Student: How does a binder grip a site that mixes exposed hydrophobic side chains with charges of both signs and stretches of open backbone?

Tutor: It has to cover the greasy parts while giving any polar group it buries a partner to replace water. Here that problem is posed to a nanobody by a DUF192 domain-containing protein from Lentisphaerota. All the structures and outcomes we discuss are model predictions, untested by experiment.

Student: These are the sequences, numbered sequentially along each chain and not by an antibody scheme.

Target: MKKILCLVLLLCLAGFAGEGKKARPQYWPLQIGEIFFARLELALNDSERSRGLMHRRELAEDQGMIFVFPQERVLRFWMKNTPLPLDVIFVNRQGVVVAAVHMPPEPPQQPGESDLEYESRLPTYSSGAAAQIAQELRSGMVSQLGLQAGDKISLDIEQLLSLINEE

Starting nanobody: QVQLQESGGGLVQAGGSLRLSCKASGIPLEYPRMTWYRQAPGKERELVALIFSDGNANTVDSVKGRFTISRDNVQNTVYLEMNNLKPEDTAVYYCNAMDLDTNKHYWGQGTQVTVSS

Here is the predicted structure of the unmutated complex.
């Protein structure tokens, strides 16, 4: 009967404007189909994007990571140091899915295996077309959501891009 | 159809230099991961150097400071500059391209490098 609209406001620091102290959100909330991802972590710079979900041992259904790139281009991901199986969704600047793929884990780096040897055997997972946003989600999520190329995701891409400039 | 052709091998005295070339056709070189391997008689093939599609280049520790991988996207050619060659560098050197979209590997036929003492 009663509908409660929970408005999540971005907290700003009171007093003087300190750009490096601002409340970059910890998470980016995102609705895709029937699922609300309340806890998508943000990857907004080269370091965060390169780390991704490395070393994570678990991921809840509403968790994942949204990767924001400053330029639209073909994106290529790998499963370096990533023991969790993941799904990835590549989205262009218009919010259209260009690719959605499953990424199984690879055997971990072995004792005596150099970084170069390890990296040389890793497959890559490509957007195949220009994308600006990627979301890494719990394995099976692409199938559960019925996502395919051409689907539209409701994203405030300009807001996401504005976060890159605040690093 | 992707084809790779190595050249520049030969006989050289220890301390000498060679530059290997790998000419690619059927794929622009900024798309794949490009790798040099070598295989000495009676040994398994081993990684030597690689260059990623973004131009990031690395060599294995055993040749660090002596070998350099590079590419020329206009000539569609990858190079292996080999300096201060040692008898243990004697091997057939192979060029490999890995298509980053399909993960398919393409191999050249190899070029022999022989380093005499």
């Amino acid at each position: 009967m009663k509908k409660i609209l929970c408005l999540v406001l971005l907290l700003c620091l009171a007093g003087f404007a300190g750009e490096g102290k601002k409340a970059r959100p910890q998470y980016w909330p995102l609705q895709i189909g029937e699922i609300f991802f309340a806890r998508l972590e943000l990857a907004l710079n080269d370091s965060e994007r390169s780390r991704g979900l490395m070393h994570r041992r678990e991921l809840a259904e509403d968790q994942g990571m949204i990767f924001v790139f400053p330029q639209e281009r073909v994106l290529r991901f790998w499963m370096k140091n990533t023991p969790l199986p993941l799904d990835v969704i590549f989205v262009n600047r218009q919010g259209v899915v260009v690719a959605a793929v499953h990424m199984p884990p690879e055997p971990p780096q072995q004792p005596g295996e150099s970084d170069l040897e390890y990296e040389s055997r890793l497959p890559t997972y490509s957007s195949g077309a220009a994308a600006q946003i990627a979301q890494e989600l719990r394995s099976g999520m692409v199938s559960q959501l019925g996502l395919q190329a051409g689907d539209k995701i409701s994203l405030d891409i300009e807001q996401l891009l504005s976060l890159i400039n605040e690093e | 159809q992707v084809q790779l052709q190595e050249s520049g091998g030969g006989l050289v005295q220890a301390g000498g230099s060679l530059r290997l070339s790998c000419k690619a056709s059927g794929i622009p070189l900024e798309y794949p991961r490009m790798t040099w391997y070598r295989q000495a008689p009676g040994k398994e093939r081993e990684l030597v150097a690689l260059i990623f599609s973004d131009g990031n280049a690395n060599t294995v520790d055993s040749v660090k400071g002596r070998f350099t991988i590079s590419r020329d996207n206009v000539q569609n050619t990858v190079y292996l500059e080999m300096n201060n060659l040692k008898p243990e560098d004697t091997a057939v050197y192979y060029c490999n391209a890995m298509d980053l979209d399909t993960n398919k590997h393409y191999w050249g036929q190899g070029t022999q490098v022989t380093v005499s003492s």

The best design so far is the reference, and each step edits it. We begin with L50→M in CDR2, where the leucine rests against target L116.

Tutor: The modelled interface improves, so M50 is carried forward. It reaches target S120 as well as L116, probably because its longer, flexible chain follows this helix better. Nearby, binder R33 settles against S120 but loses a hydrogen bond to the target's L122 backbone, and binder L47 lets go of E117 and S120.

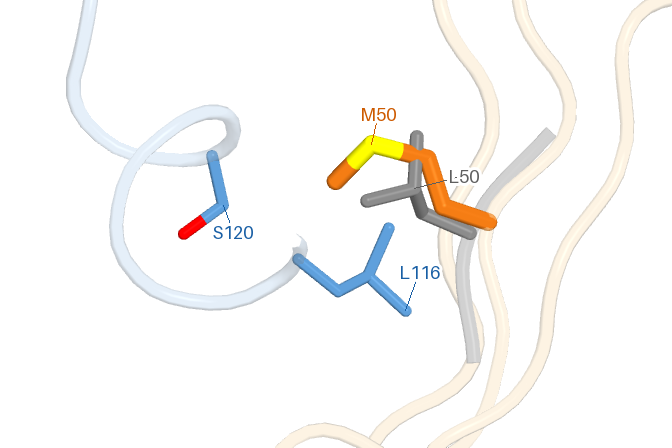
L50→M beside target L116 and S120, with the old side chain gray, the new one orange and target residues blue. In every panel, a dashed line is a polar contact in that particular model; the text counts only contacts that most of the models share.

Student: What about L100→F in CDR3? The leucine lies against target R76 and T124, and its backbone hydrogen-bonds to T124.

Tutor: Predicted affinity decreases sharply, and L100 stays. No reliable binding pose emerges, so any reason is tentative, but a rigid ring may not fit where the leucine does.

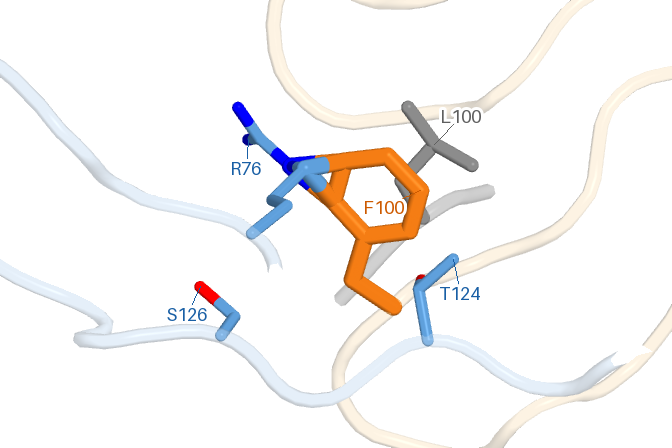
L100→F with target R76, T124 and S126.

Student: In CDR1, R33 hydrogen-bonds to the backbone of target E119 and S120, and leans on S120. What does R33→K do?

Tutor: The modelled interface deteriorates badly, leaving the nanobody's position uncertain, so we keep arginine. Charge alone seems insufficient: arginine's broad guanidinium can span neighbouring backbone carbonyls in a way that lysine's amine may not.

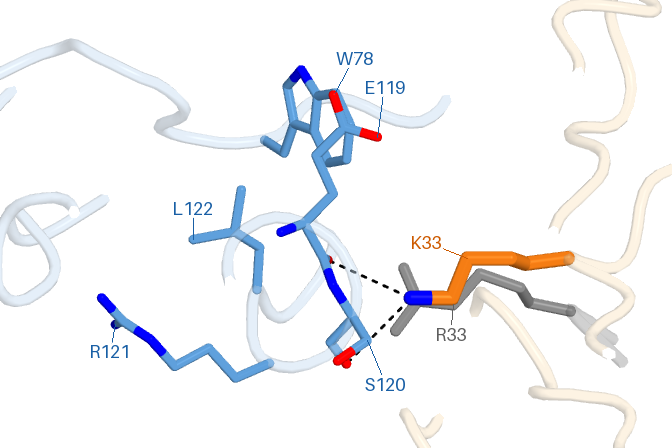
R33→K with target W78, E119, S120, R121 and L122.

Student: Next door is P32, which has no consistent contact with the target. How does P32→L fare?

Tutor: Predicted affinity increases greatly, and L32 enters the reference. The leucine makes no lasting contact either, so the contacts don't explain the gain. Removing proline's backbone constraint might let CDR1 present R33 better, but that is conjecture.

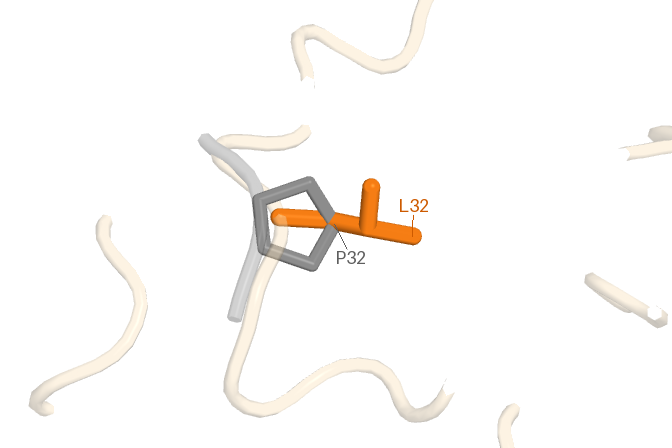
P32→L with the old binder overlaid on the new pose and no target residue near enough to draw.

Student: H105 in CDR3 also lacks a regular partner on the target. And H105→R?

Tutor: The modelled interface is about as good as before, so histidine remains. The arginine hydrogen-bonds to the target's S120 backbone. Binder R33 regains its bond to L122 but stops leaning on S120, and L47 touches E117 again. The new bonds may merely repay the cost of shedding water and fixing a flexible side chain.

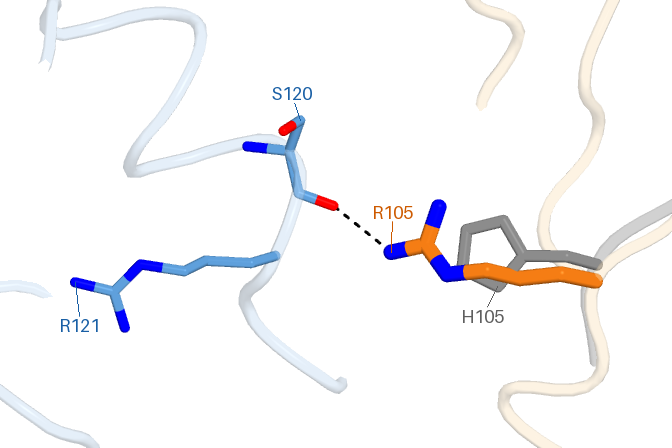
H105→R with target S120 and R121.

Student: F52 in CDR2 sits against target W78. What follows from F52→W?

Tutor: An increase in predicted affinity, and the reference takes up W52. Its partner is still W78, and the larger indole probably covers more of that aromatic surface.

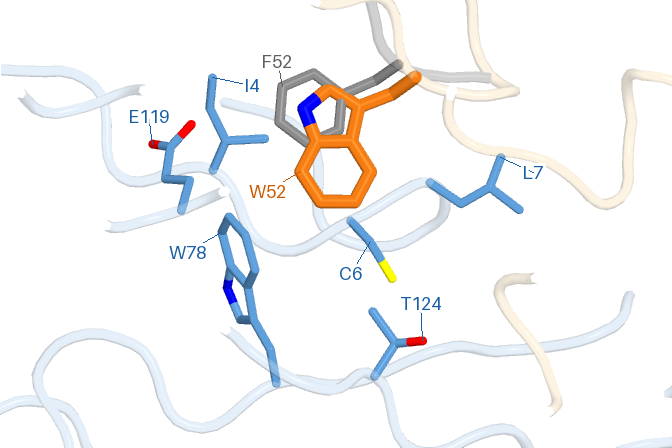
F52→W with nearby target residues including W78, E119 and T124.

Student: D101 in CDR3 forms a salt bridge with target R76, and both touches and hydrogen-bonds to S126. Suppose we make D101→G.

Tutor: The modelled interface deteriorates, and aspartate is retained. Glycine only grazes S126, with the salt bridge and hydrogen bond gone. Binder W52 picks up target T124, which apparently cannot make up for the missing carboxylate.

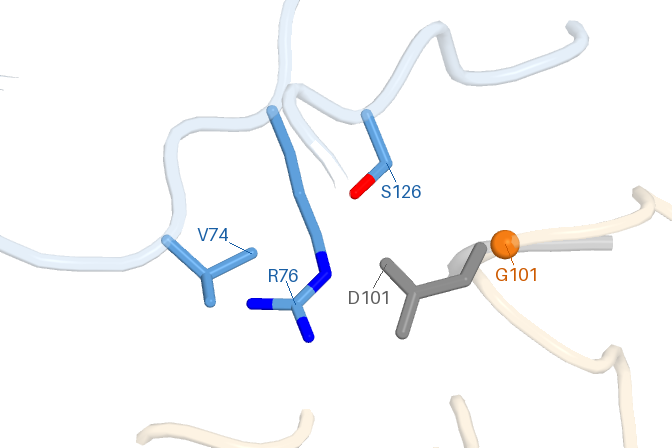
D101→G with target V74, R76 and S126.

Student: Then L100→R, replacing the leucine that lies on target R76 and bonds through its backbone to T124?

Tutor: There is a large decrease in predicted affinity, so the edit is dropped. Those contacts survive, and binder L47 gains target E117, but the new arginine brings a positive charge close to R76. Repulsion probably adds to any mismatch in shape.

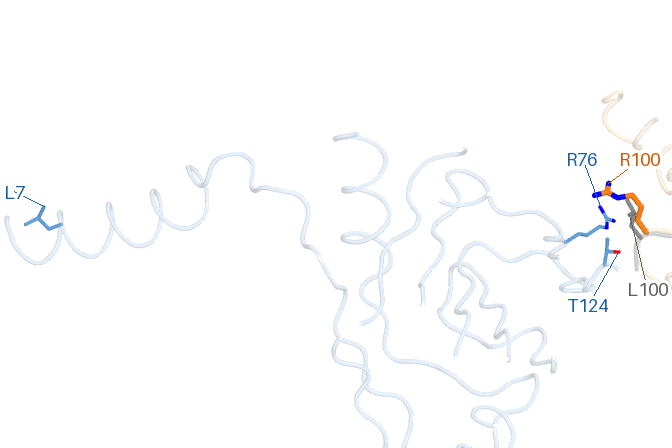
L100→R with target L7, R76 and T124.

Student: How does L100→P compare with that same leucine?

Tutor: Predicted affinity decreases, though less steeply than with phenylalanine or arginine, and leucine stays. Proline touches target R76 and T124 and keeps the backbone bond, presumably through its carbonyl. The contacts show no obvious loss, but its ring may strain the loop or fill the space less well.

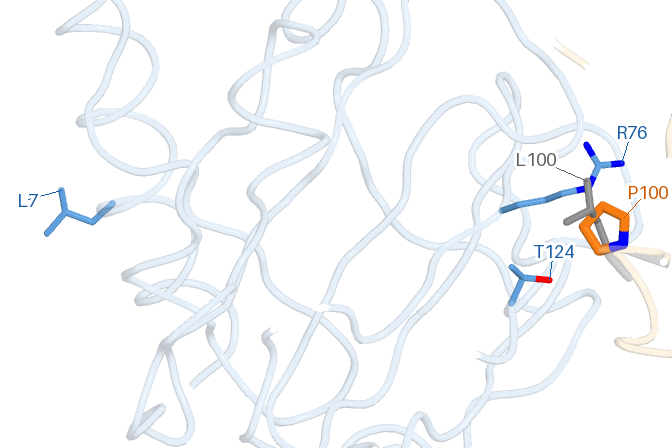
L100→P with target L7, R76 and T124.

Student: D101→L puts a hydrophobic group where aspartate pairs with target R76 and S126. What happens?

Tutor: The modelled interface deteriorates, so the reference is unchanged. The pose shifts, leucine just brushes target S126 and G128, and binder W52 meets T124. Since neither glycine nor leucine substitutes well, the position seems to need aspartate's polar chemistry more than its bulk.

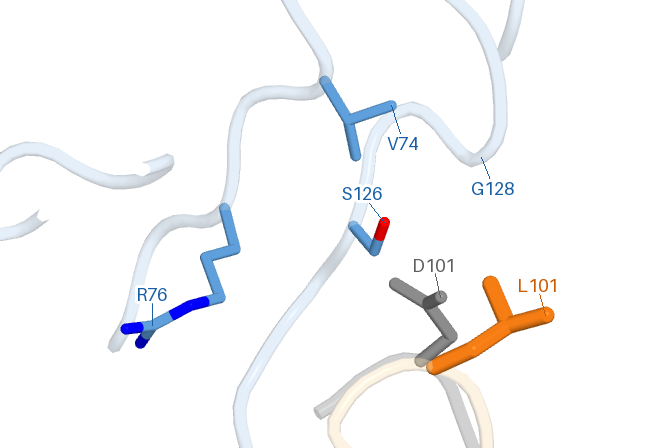
D101→L with target V74, R76, S126 and G128.

Student: N103 in CDR3 rests on target P123 and hydrogen-bonds to both the backbone and side chain of T124. What of N103→H?

Tutor: Predicted affinity decreases steeply, with no trustworthy pose, and N103 is kept. Histidine can donate and accept hydrogen bonds, but its larger ring may put those groups in the wrong places.

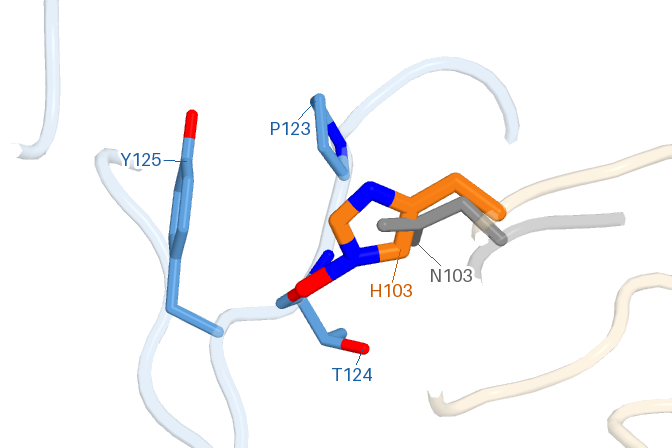
N103→H with target P123, T124 and Y125.

Student: N103→D keeps the shape of the residue facing target P123 and T124. How does it do?

Tutor: The modelled interface deteriorates severely, and the edit is discarded. The complex again has no dependable arrangement. Aspartate lacks the amide's donor and adds a charge, either of which could be costly beside a backbone carbonyl.

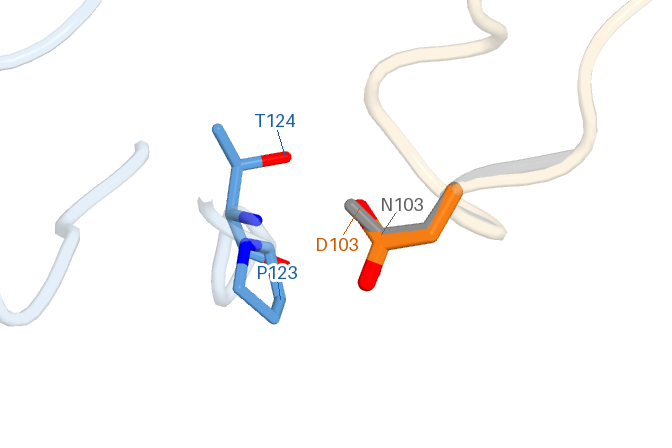
N103→D with target P123 and T124.

Student: L100→I swaps in an isomer at the contact with target R76 and the backbone bond to T124. What is the result?

Tutor: A large decrease in predicted affinity, so we stay with leucine. Both interactions persist and binder W52 adds target T124, so the contacts don't account for it. Branching closer to the backbone may disturb the loop. Together with the other replacements, this suggests that leucine's exact shape matters.

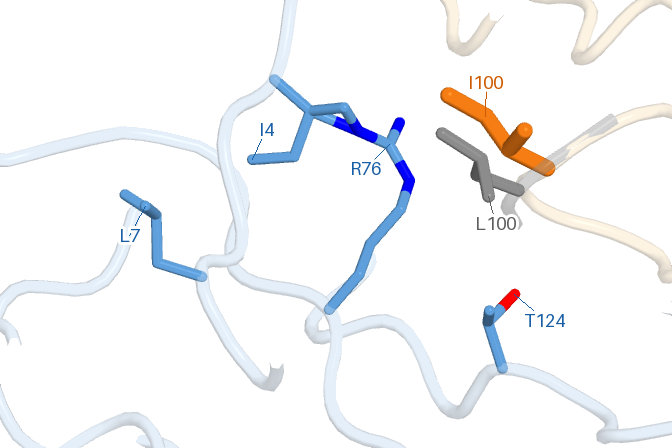
L100→I with target I4, L7, R76 and T124.

Student: D54 in CDR2 holds no stable contact with the target. Does D54→E matter?

Tutor: Predicted affinity is essentially unchanged, and D54 remains. Glutamate finds no partner either, so the same charge probably stays in water.

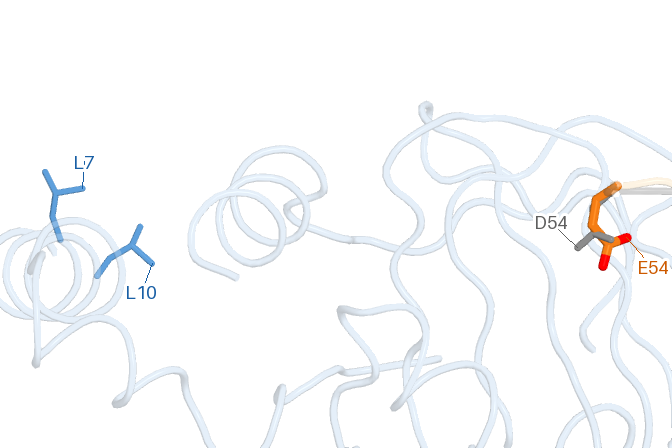
D54→E with target L7 and L10.

Student: Its neighbour S53 only skims target R76. What comes of S53→M?

Tutor: The modelled interface holds level, and the serine stays. Methionine also just skims R76, which suggests that its extra length finds little to bury.

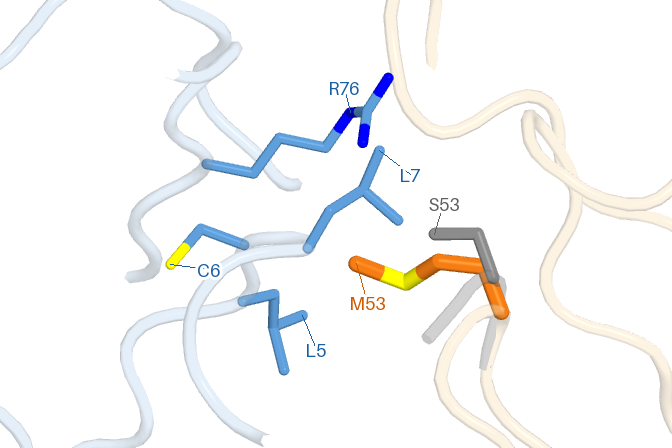
S53→M with target L5, C6, L7 and R76.

Student: M98 in CDR3 lightly touches target L122 and T124. How about M98→I?

Tutor: Predicted affinity decreases, so methionine is retained. Isoleucine loses those light contacts and only brushes target S120. A shorter, branched chain may fill the space poorly or support CDR3 less well, though such faint contacts are thin evidence.

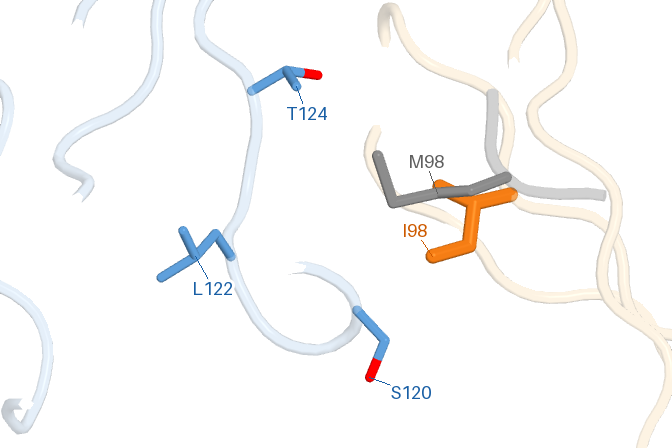
M98→I with target S120, L122 and T124.

Student: With N103→L, a nonpolar chain replaces the amide that sits on target P123 and bonds to T124. And then?

Tutor: The modelled interface deteriorates greatly, no pose is convincing, and asparagine stays. Leucine is similar in size but its side chain cannot hydrogen-bond. Alongside histidine and aspartate, it points to a need for a small, neutral amide.

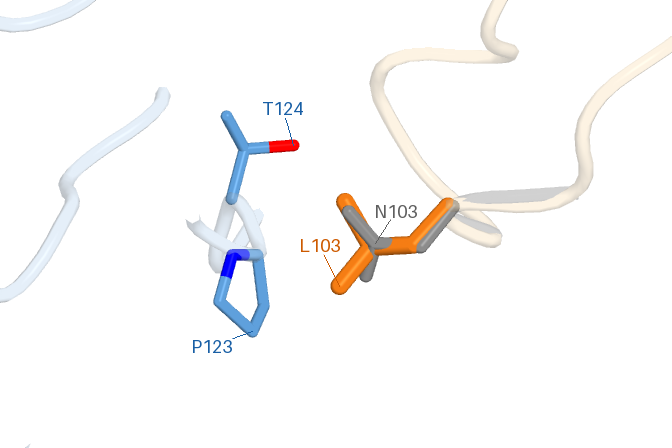
N103→L with target P123 and T124.

Student: T59 in CDR2 makes glancing contact with target L116. What does T59→V give?

Tutor: No real change in predicted affinity, so T59 is kept. Valine touches L116 just as lightly, suggesting that the hydroxyl contributes little to the interface.

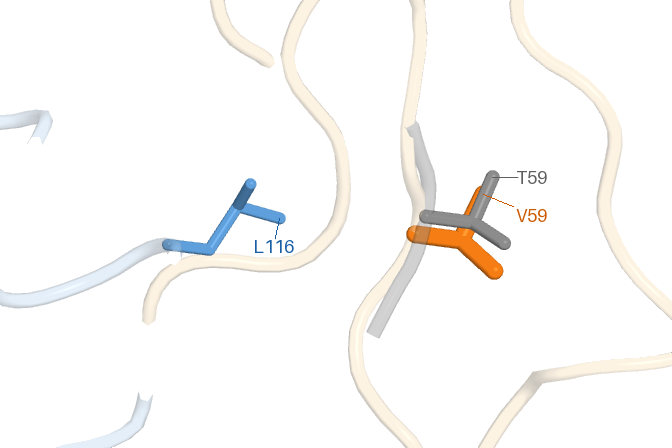
T59→V with target L116.

Student: Which design comes out best overall?

Tutor: The one carrying L50→M, P32→L and F52→W. Its predicted affinity is far higher than the starting nanobody's, and its interface is modelled with confidence.

Final nanobody: QVQLQESGGGLVQAGGSLRLSCKASGIPLEYLRMTWYRQAPGKERELVAMIWSDGNANTVDSVKGRFTISRDNVQNTVYLEMNNLKPEDTAVYYCNAMDLDTNKHYWGQGTQVTVSS

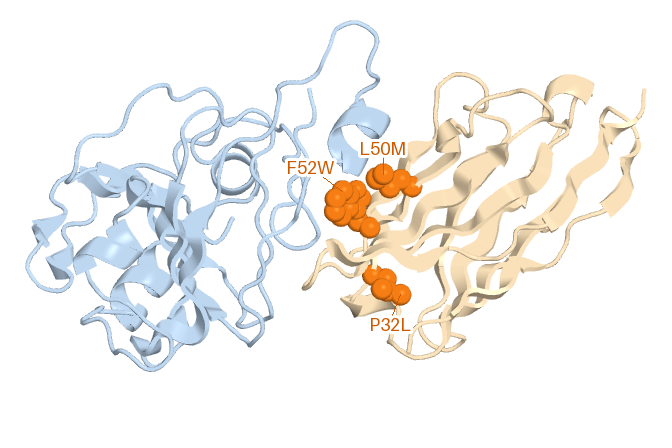
The whole final complex, with the target pale blue, the binder pale orange and side chains that differ from the start as orange spheres.

Student: So what does this target want from a binder?

Tutor: The predictions favor precise polar partners flanked by hydrophobic cover. Binder R33 supplies a guanidinium for the target's E119 and S120 backbone. In CDR3, L100 fits against target R76 and bonds through its backbone to T124, D101 offers a carboxylate to R76 and S126, and N103 presents a neutral amide to P123 and T124.

Around these, the models prefer flexible methionine at binder position 50, covering target L116 alongside binder L47 and N58, and a large aromatic, W52, against target W78. They also favor leucine over proline at 32 and methionine over isoleucine at 98, for reasons the contacts leave unclear. The edits tried at 53, 54, 59 and 105 make little difference.

The predictions argue against placing positive charge beside target R76, removing its acidic partner, or trusting look-alike replacements at binder positions 33, 100 and 103, where even a close chemical relative is expected to cost a great deal of affinity.